The target was pyridoxamine 5-phosphate oxidase from Methanomicrobiales.

Target sequence: MVQIDQKLKDAIAEVKILPLATASKNGIPNVVPMGSIWVIDEETIWIADNFMKKTLENVLENPHAALYVWSQGVGGCIQLKCDVTVEQSGENVEKMRGILHETKPNLSGKSLLILKVKEIYECAPGPKAGELLD

Starting minibinder sequence: GTRDENGDFQVDIQIFPFYSAKPGSLVAFVAIKDGDRKHYLAVILPPGEEERQKRRILAKIKKRLGLSENHEALVRAEIDRAFAAYRAAQ

Co-folded model of the target and the binder:
């Protein structure tokens, strides 16, 4: 089982704005910054959909994403490959809105993207670049 | 969870580590059934004394919805149970 270790949890909390990559079913990529993002447990990351258009379209038809973490705490750069589930109502969406509205009460939180981490890759320059870490 | 005798008021609180804030932060996920109405809250708890964290949860619930004295007592009991459960799981 792939797990988000403590260094990665700390880095995600510290960086705050992380690029998220998605693609259409035809492979057309899209990359946008995400600022409403939380590690929920060792394999799960939540992202609030406040303004998504193409990203949401992509994950609804092609439920995969890559999350990029650039931080000294993880040695420079790590990429997480994730499966994505989208929820637009229900208990998890309400919990996400509770977290979101604690600091950003004006953001909609219209959808919740639930990312399950599948693979973790080294992206920092060096002899291990591109290696599967987990 | 905690409920009154008729089940017309129910409160469930679960405490988890909150990894998206200062180390030692917690989050309380609160679900309340009040008759046919349901309320869900997330309360971010900075690291600190447990009694201060408990007071913060109660204050946030009271801000979201009015509580009778009886309902407040049930909420306080559920807060205590949730922290005891969290400590037992550590």
């Amino acid at each position: 089982m792939v797990q988000i270790d403590q260094k990665l949890k700390d880095a995600i909390a510290e960086v705050k704005i992380l690029p998220l990559a998605t693609a259409s079913k035809n492979g057309i990529p899209n990359v946008v910054p995400m600022g409403s993002i939380w590690v929920i447990d060792e394999e799960t990351i939540w992202i609030a959909d406040n303004f998504m258009k193409k990203t949401l379209e992509n994950v609804l038809e092609n439920p995969h994403a890559a999350l990029y973490v650039w931080s000294q705490g993880v040695g420079g750069c790590i990429q997480l490959k994730c499966d994505v589930t989208v929820e637009q109502s229900g208990e998890n969406v309400e919990k996400m809105r509770g977290i979101l509205h604690e600091t950003k009460p004006n953001l909609s939180g219209k959808s919740l993207l639930i990312l399950k981490v599948k693979e973790i890759y080294e992206c920092a320059p060096g002899p291990k670049a591109g290696e599967l870490l987990d | 969870g905690t409920r009154d005798e008729n089940g017309d008021f129910q409160v469930d609180i679960q405490i988890f580590p909150f990894y998206s804030a200062k180390p030692g932060s917690l989050v309380a996920f609160v679900a309340i059934k009040d008759g046919d109405r349901k309320h869900y809250l997330a309360v971010i708890l900075p690291p600190g004394e447990e009694e201060r964290q408990k007071r913060r949860i109660l204050a946030k619930i009271k801000k979201r919805l009015g509580l009778s004295e009886n309902h407040e007592a049930l909420v306080r009991a559920e807060i205590d149970r949730a922290f005891a459960a969290y400590r037992a799981a550590q």

All structures and binding effects below were computed rather than measured, and may be mistaken.

## Mutant 1: Y19I

Y19I, in a binder loop, reduced predicted binding relative to the starting design, which remained the template. Neither sequence could be placed reliably on the target, so contacts could not explain the difference.

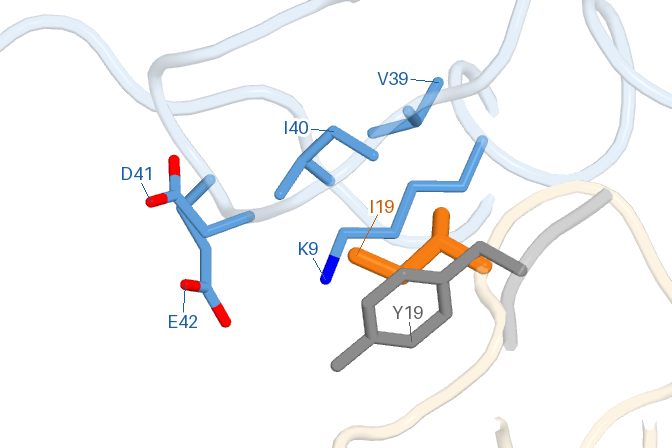
Y19I with target K9, V39, I40, D41 and E42, showing the old side chain in gray, the new one in orange and target residues in blue. Each close-up shows one of several predicted models, with close polar atoms joined by dashes; only those that persist from model to model count as bonds in the text.

## Mutant 2: Y19E

Y19E put a negative charge at the same position and was also predicted to weaken binding. The binding mode was uncertain before and after, leaving the cause open.

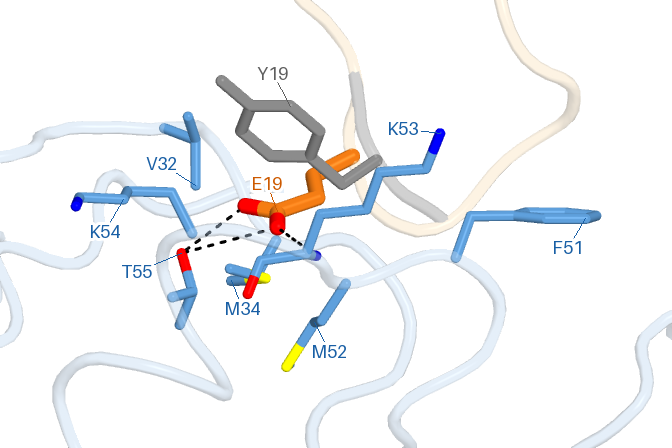
Y19E, with the old binder laid onto the new pose, beside target V32, M34 and F51 to T55.

## Mutant 3: F16Q

F16Q, in the binder's first strand, gave a large predicted gain. The binder now adopted a defined pose, with Q16 just brushing target I40. So light a contact hardly explained the gain; perhaps the bulky phenylalanine had obstructed this arrangement. This mutant became the template.

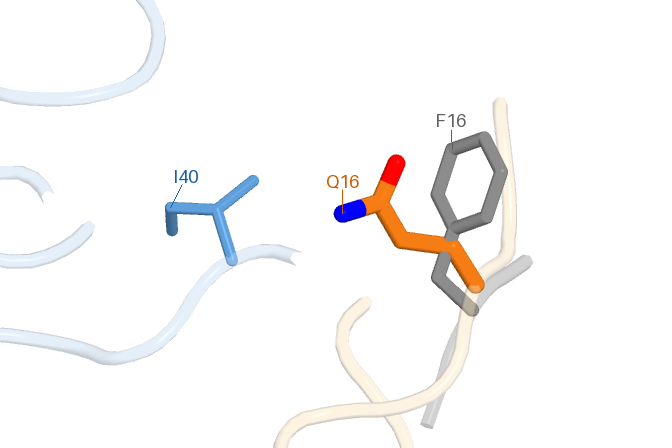
F16Q beside target I40.

## Mutant 4: F29I

With F29I, in the second strand, the modelled interface deteriorated sharply. Binder F29 had rested against target K95 and I99, whereas the mutant had no dependable placement. A broad ring probably covered the lysine's hydrocarbon stem and I99 better than a smaller, branched side chain could. F29 stayed.

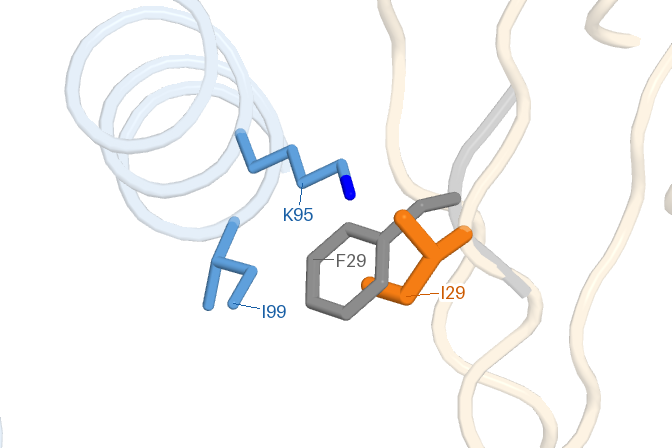
F29I with target K95 and I99.

## Mutant 5: Y40F

Y40F, in the third strand, left predicted binding essentially unchanged. The tyrosine had lain against target E94, and the phenylalanine contacted both E94 and K95. The hydroxyl appeared to contribute little, and the edit was not kept.

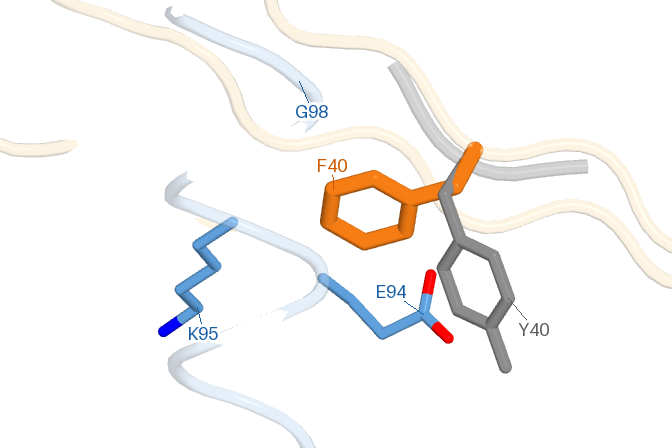
Y40F with target E94, K95 and G98.

## Mutant 6: Y19E

Y19E, now on the F16Q template, caused a large predicted loss. Binder Y19 had nestled against target K9, V39, I40 and D41 and hydrogen-bonded to E42. With glutamate, the pose became uncertain. The edit removed the ring and probably brought an unfavorable negative charge toward the target's D41 and E42. It was discarded.

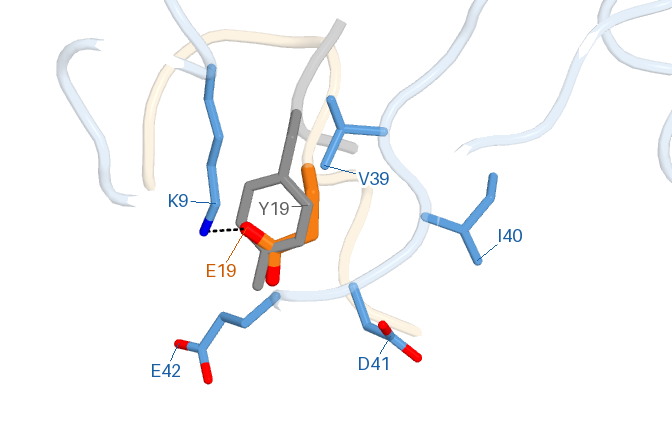
Y19E with target K9 and V39 to E42.

## Mutant 7: Y19H

The Y19H mutant was predicted to bind much worse than the template. Histidine still contacted target K9, V39 and I40 and added a hydrogen bond to K9, but lost the contacts with D41 and E42. A smaller, more polar ring apparently could not supply tyrosine's reach and surface, so Y19 remained.

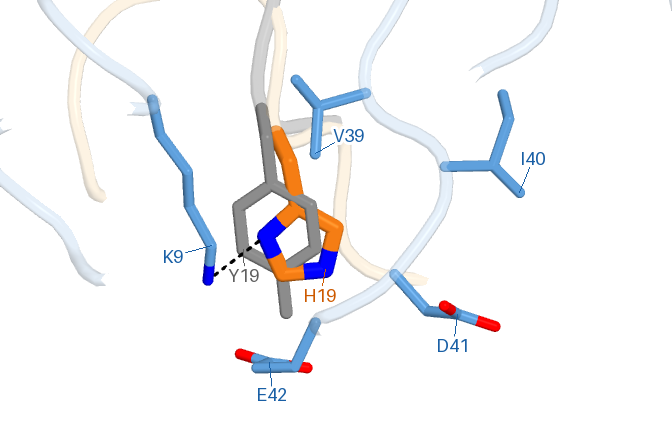
Y19H with target K9 and V39 to E42.

## Mutant 8: F29N

F29N greatly reduced predicted binding and was dropped. The ring's packing against target K95 and I99 gave way to an unresolved binding mode. Since nonpolar isoleucine and polar asparagine both fared badly, this position seemed to depend on size and shape, beyond simple hydrophobicity.

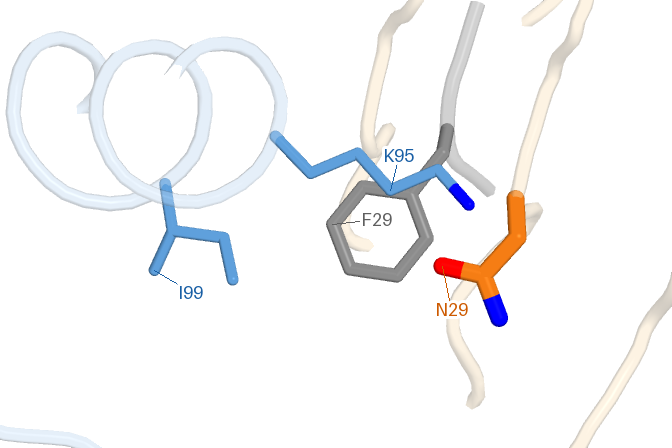
F29N with target K95 and I99.

## Mutant 9: F18L

F18L, in the binder loop, was predicted to weaken binding severely. F18 had packed against target W38 and I99, but the leucine mutant could not be positioned with confidence. Leucine preserved the nonpolar character, so the flat aromatic face was probably what suited this patch. The template kept F18.

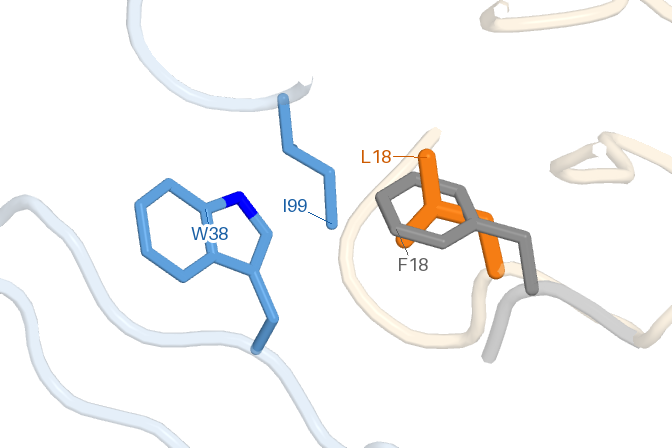
F18L with target W38 and I99.

## Mutant 10: S20K

S20K, in the same loop, brought a steep predicted loss and was rejected. Binder S20 had sat against target W38 and hydrogen-bonded to the backbone of V39. With lysine, no reliable pose emerged. A long, charged side chain was probably hard to fit so near the target's main chain.

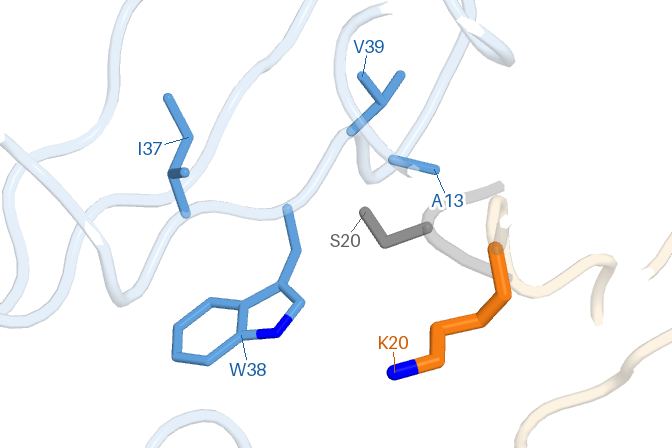
S20K with target A13, I37, W38 and V39.

## Mutant 11: S20L

With S20L, the modelled interface again deteriorated badly. Leucine had no hydroxyl to offer the backbone of target V39, and the binder's placement became uncertain. Because an uncharged replacement also failed, crowding or loss of the hydrogen bond seemed a likelier cause than charge. S20 was retained.

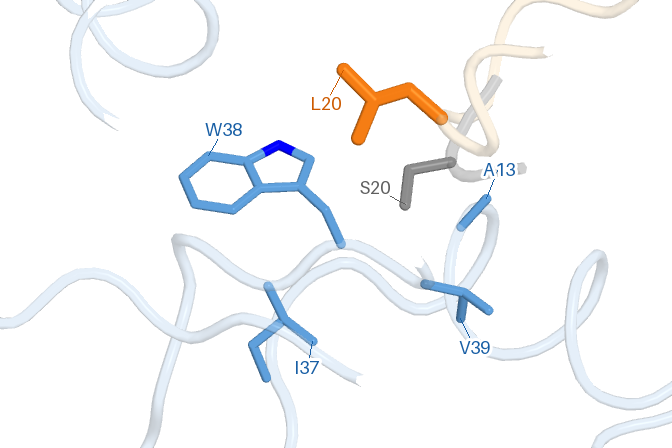
S20L with target A13, I37, W38 and V39.

## Mutant 12: I44K

I44K, in the third strand, strongly reduced predicted binding and was set aside. Binder I44 had only grazed target E102. Although lysine can pair with glutamate, this mutant had no well-defined pose. The faint original contact did not account for so large a loss.

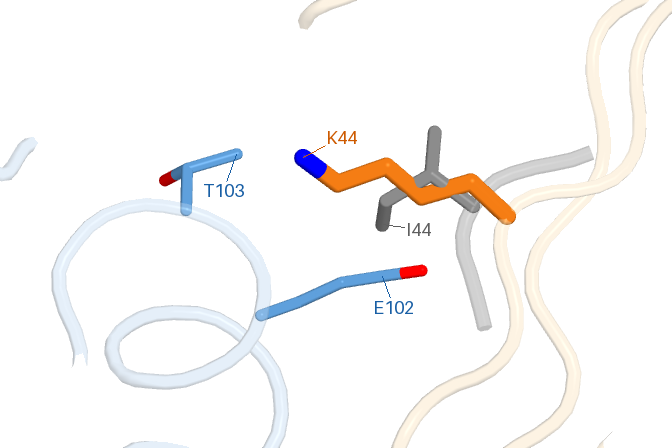
I44K with target E102 and T103.

## Mutant 13: A42N

A42N, also in the third strand, produced a large predicted loss. Binder A42 had fitted against target G98 and I99. The mutant docked differently, with N42 touching target L60 and hydrogen-bonding to the backbone of V86. Glycine allows a very close approach, and asparagine probably did not fit the original site. The edit was not kept.

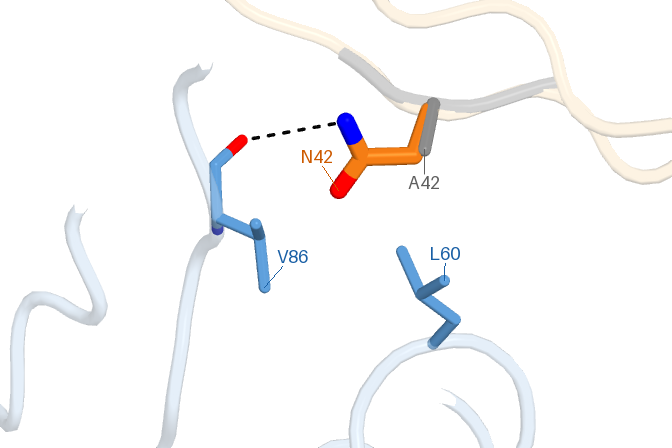
A42N, with the old binder laid onto the new pose, beside target L60 and V86.

## Mutant 14: L41Y

After L41Y, in the third strand, predicted binding was about the same. Leucine had made marginal contact with target G98, and tyrosine made no consistent contact. A salt bridge appeared between binder R64 and target E102, without a clear net benefit. The template stayed as it was.

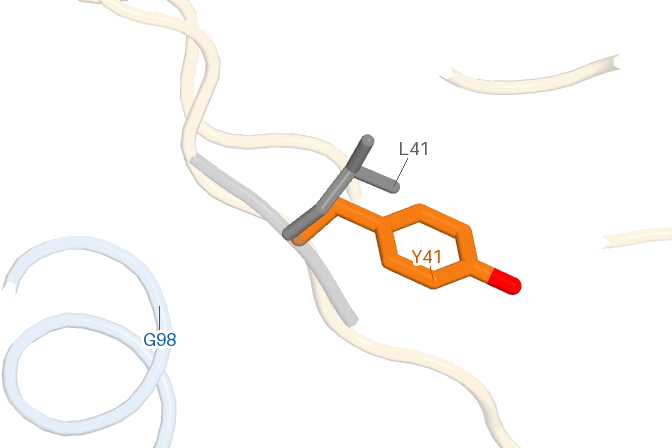
L41Y with target G98.

## Mutant 15: Y40S

Y40S was predicted to strengthen binding. Tyrosine had packed against target E94, whereas serine only skimmed it, so direct contact did not explain the gain. Together with the neutral Y40F result, this suggested that a bulky ring was unhelpful here. The template became F16Q+Y40S.

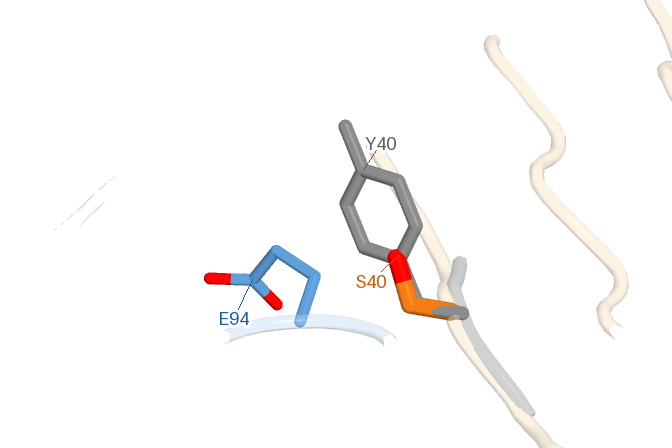
Y40S beside target E94.

## Mutant 16: F29I

F29I, repeated on the new template, again gave a large predicted loss and was discarded. Packing against target K95 and I99 was replaced by an uncertain pose. The gain from Y40S had apparently not lessened the dependence on binder F29.

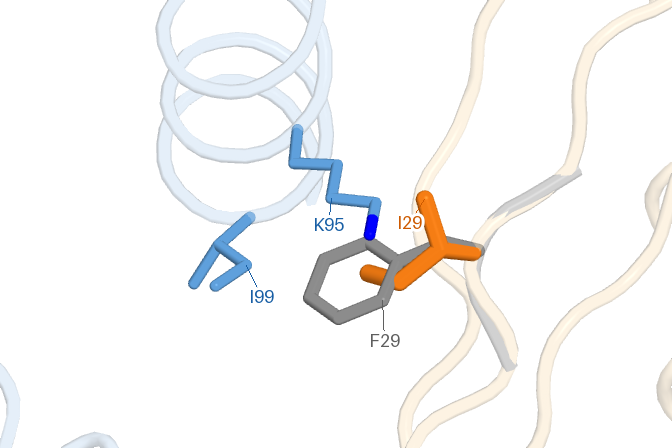
F29I, with the mutant laid onto the template's pose, beside target K95 and I99.

## Mutant 17: A31F

With A31F, in the second strand, the modelled interface improved. Alanine had made no lasting contact, while phenylalanine reached target E91 and K95, probably covering their hydrocarbon stems. Binder S40 also gained a hydrogen bond to target E94, which may have contributed. A31F was added to the template.

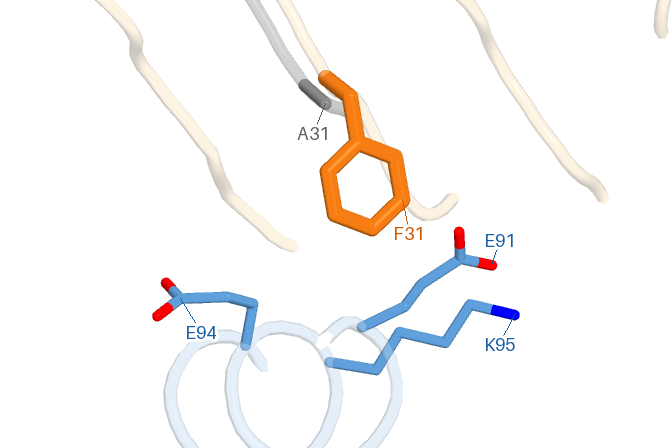
A31F with target E91, E94 and K95.

## Mutant 18: A42L

The A42L mutant was predicted to bind far worse and was not carried forward. Alanine had sat against target G98 and I99, but with leucine there was no trustworthy placement. Alongside A42N, this pointed to a lack of room for larger side chains, whether polar or nonpolar.

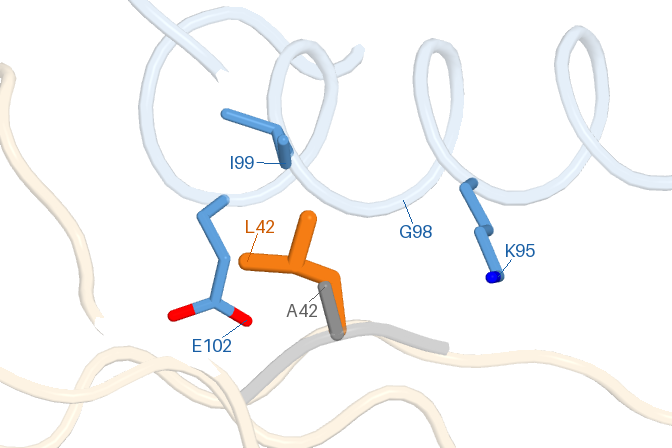
A42L, with the mutant laid onto the template's pose, beside target K95, G98, I99 and E102.

## Final design and target preferences

The best design was F16Q+A31F+Y40S. It had a confidently modelled interface and was predicted to bind far better than the start.

Final sequence: GTRDENGDFQVDIQIQPFYSAKPGSLVAFVFIKDGDRKHSLAVILPPGEEERQKRRILAKIKKRLGLSENHEALVRAEIDRAFAAYRAAQ

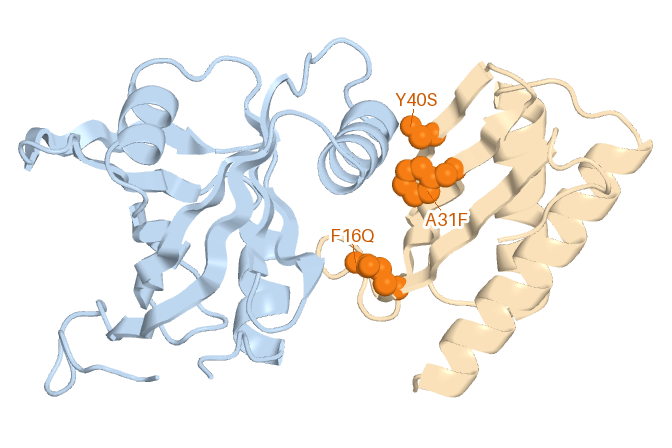
The final complex, with the target in pale blue, the binder in pale orange and the side chains changed by F16Q+A31F+Y40S as orange spheres.

The predictions favored aromatic binder residues across both a strand and a helix of the target. F18 lay against target W38 and I99, and Y19 covered target K9, V39, I40 and D41, although its earlier hydrogen bond to E42 was absent from the final model. Along the helix, binder F29 met target K95 and I99, and binder F31 met target E91 and K95.

Close approaches favored small side chains: binder S20 bonded to the backbone of target V39, binder S40 bonded to target E94, and binder A42 fitted against target G98 and I99. Longer polar residues completed the interface. Binder Q16 hydrogen-bonded to the backbone of target I40 and was much preferred to phenylalanine. Binder Q14 hydrogen-bonded to target E91 and K95, and binder K60 formed a salt bridge with target E102, though neither position was edited.

On the binder, the predictions argued against shrinking or removing the rings at 18, 19 and 29, enlarging the side chains at 20 and 42, or placing lysine at 44. They favored broad rings where the target offered hydrocarbon surface, and small or hydrogen-bonding side chains where its backbone came close.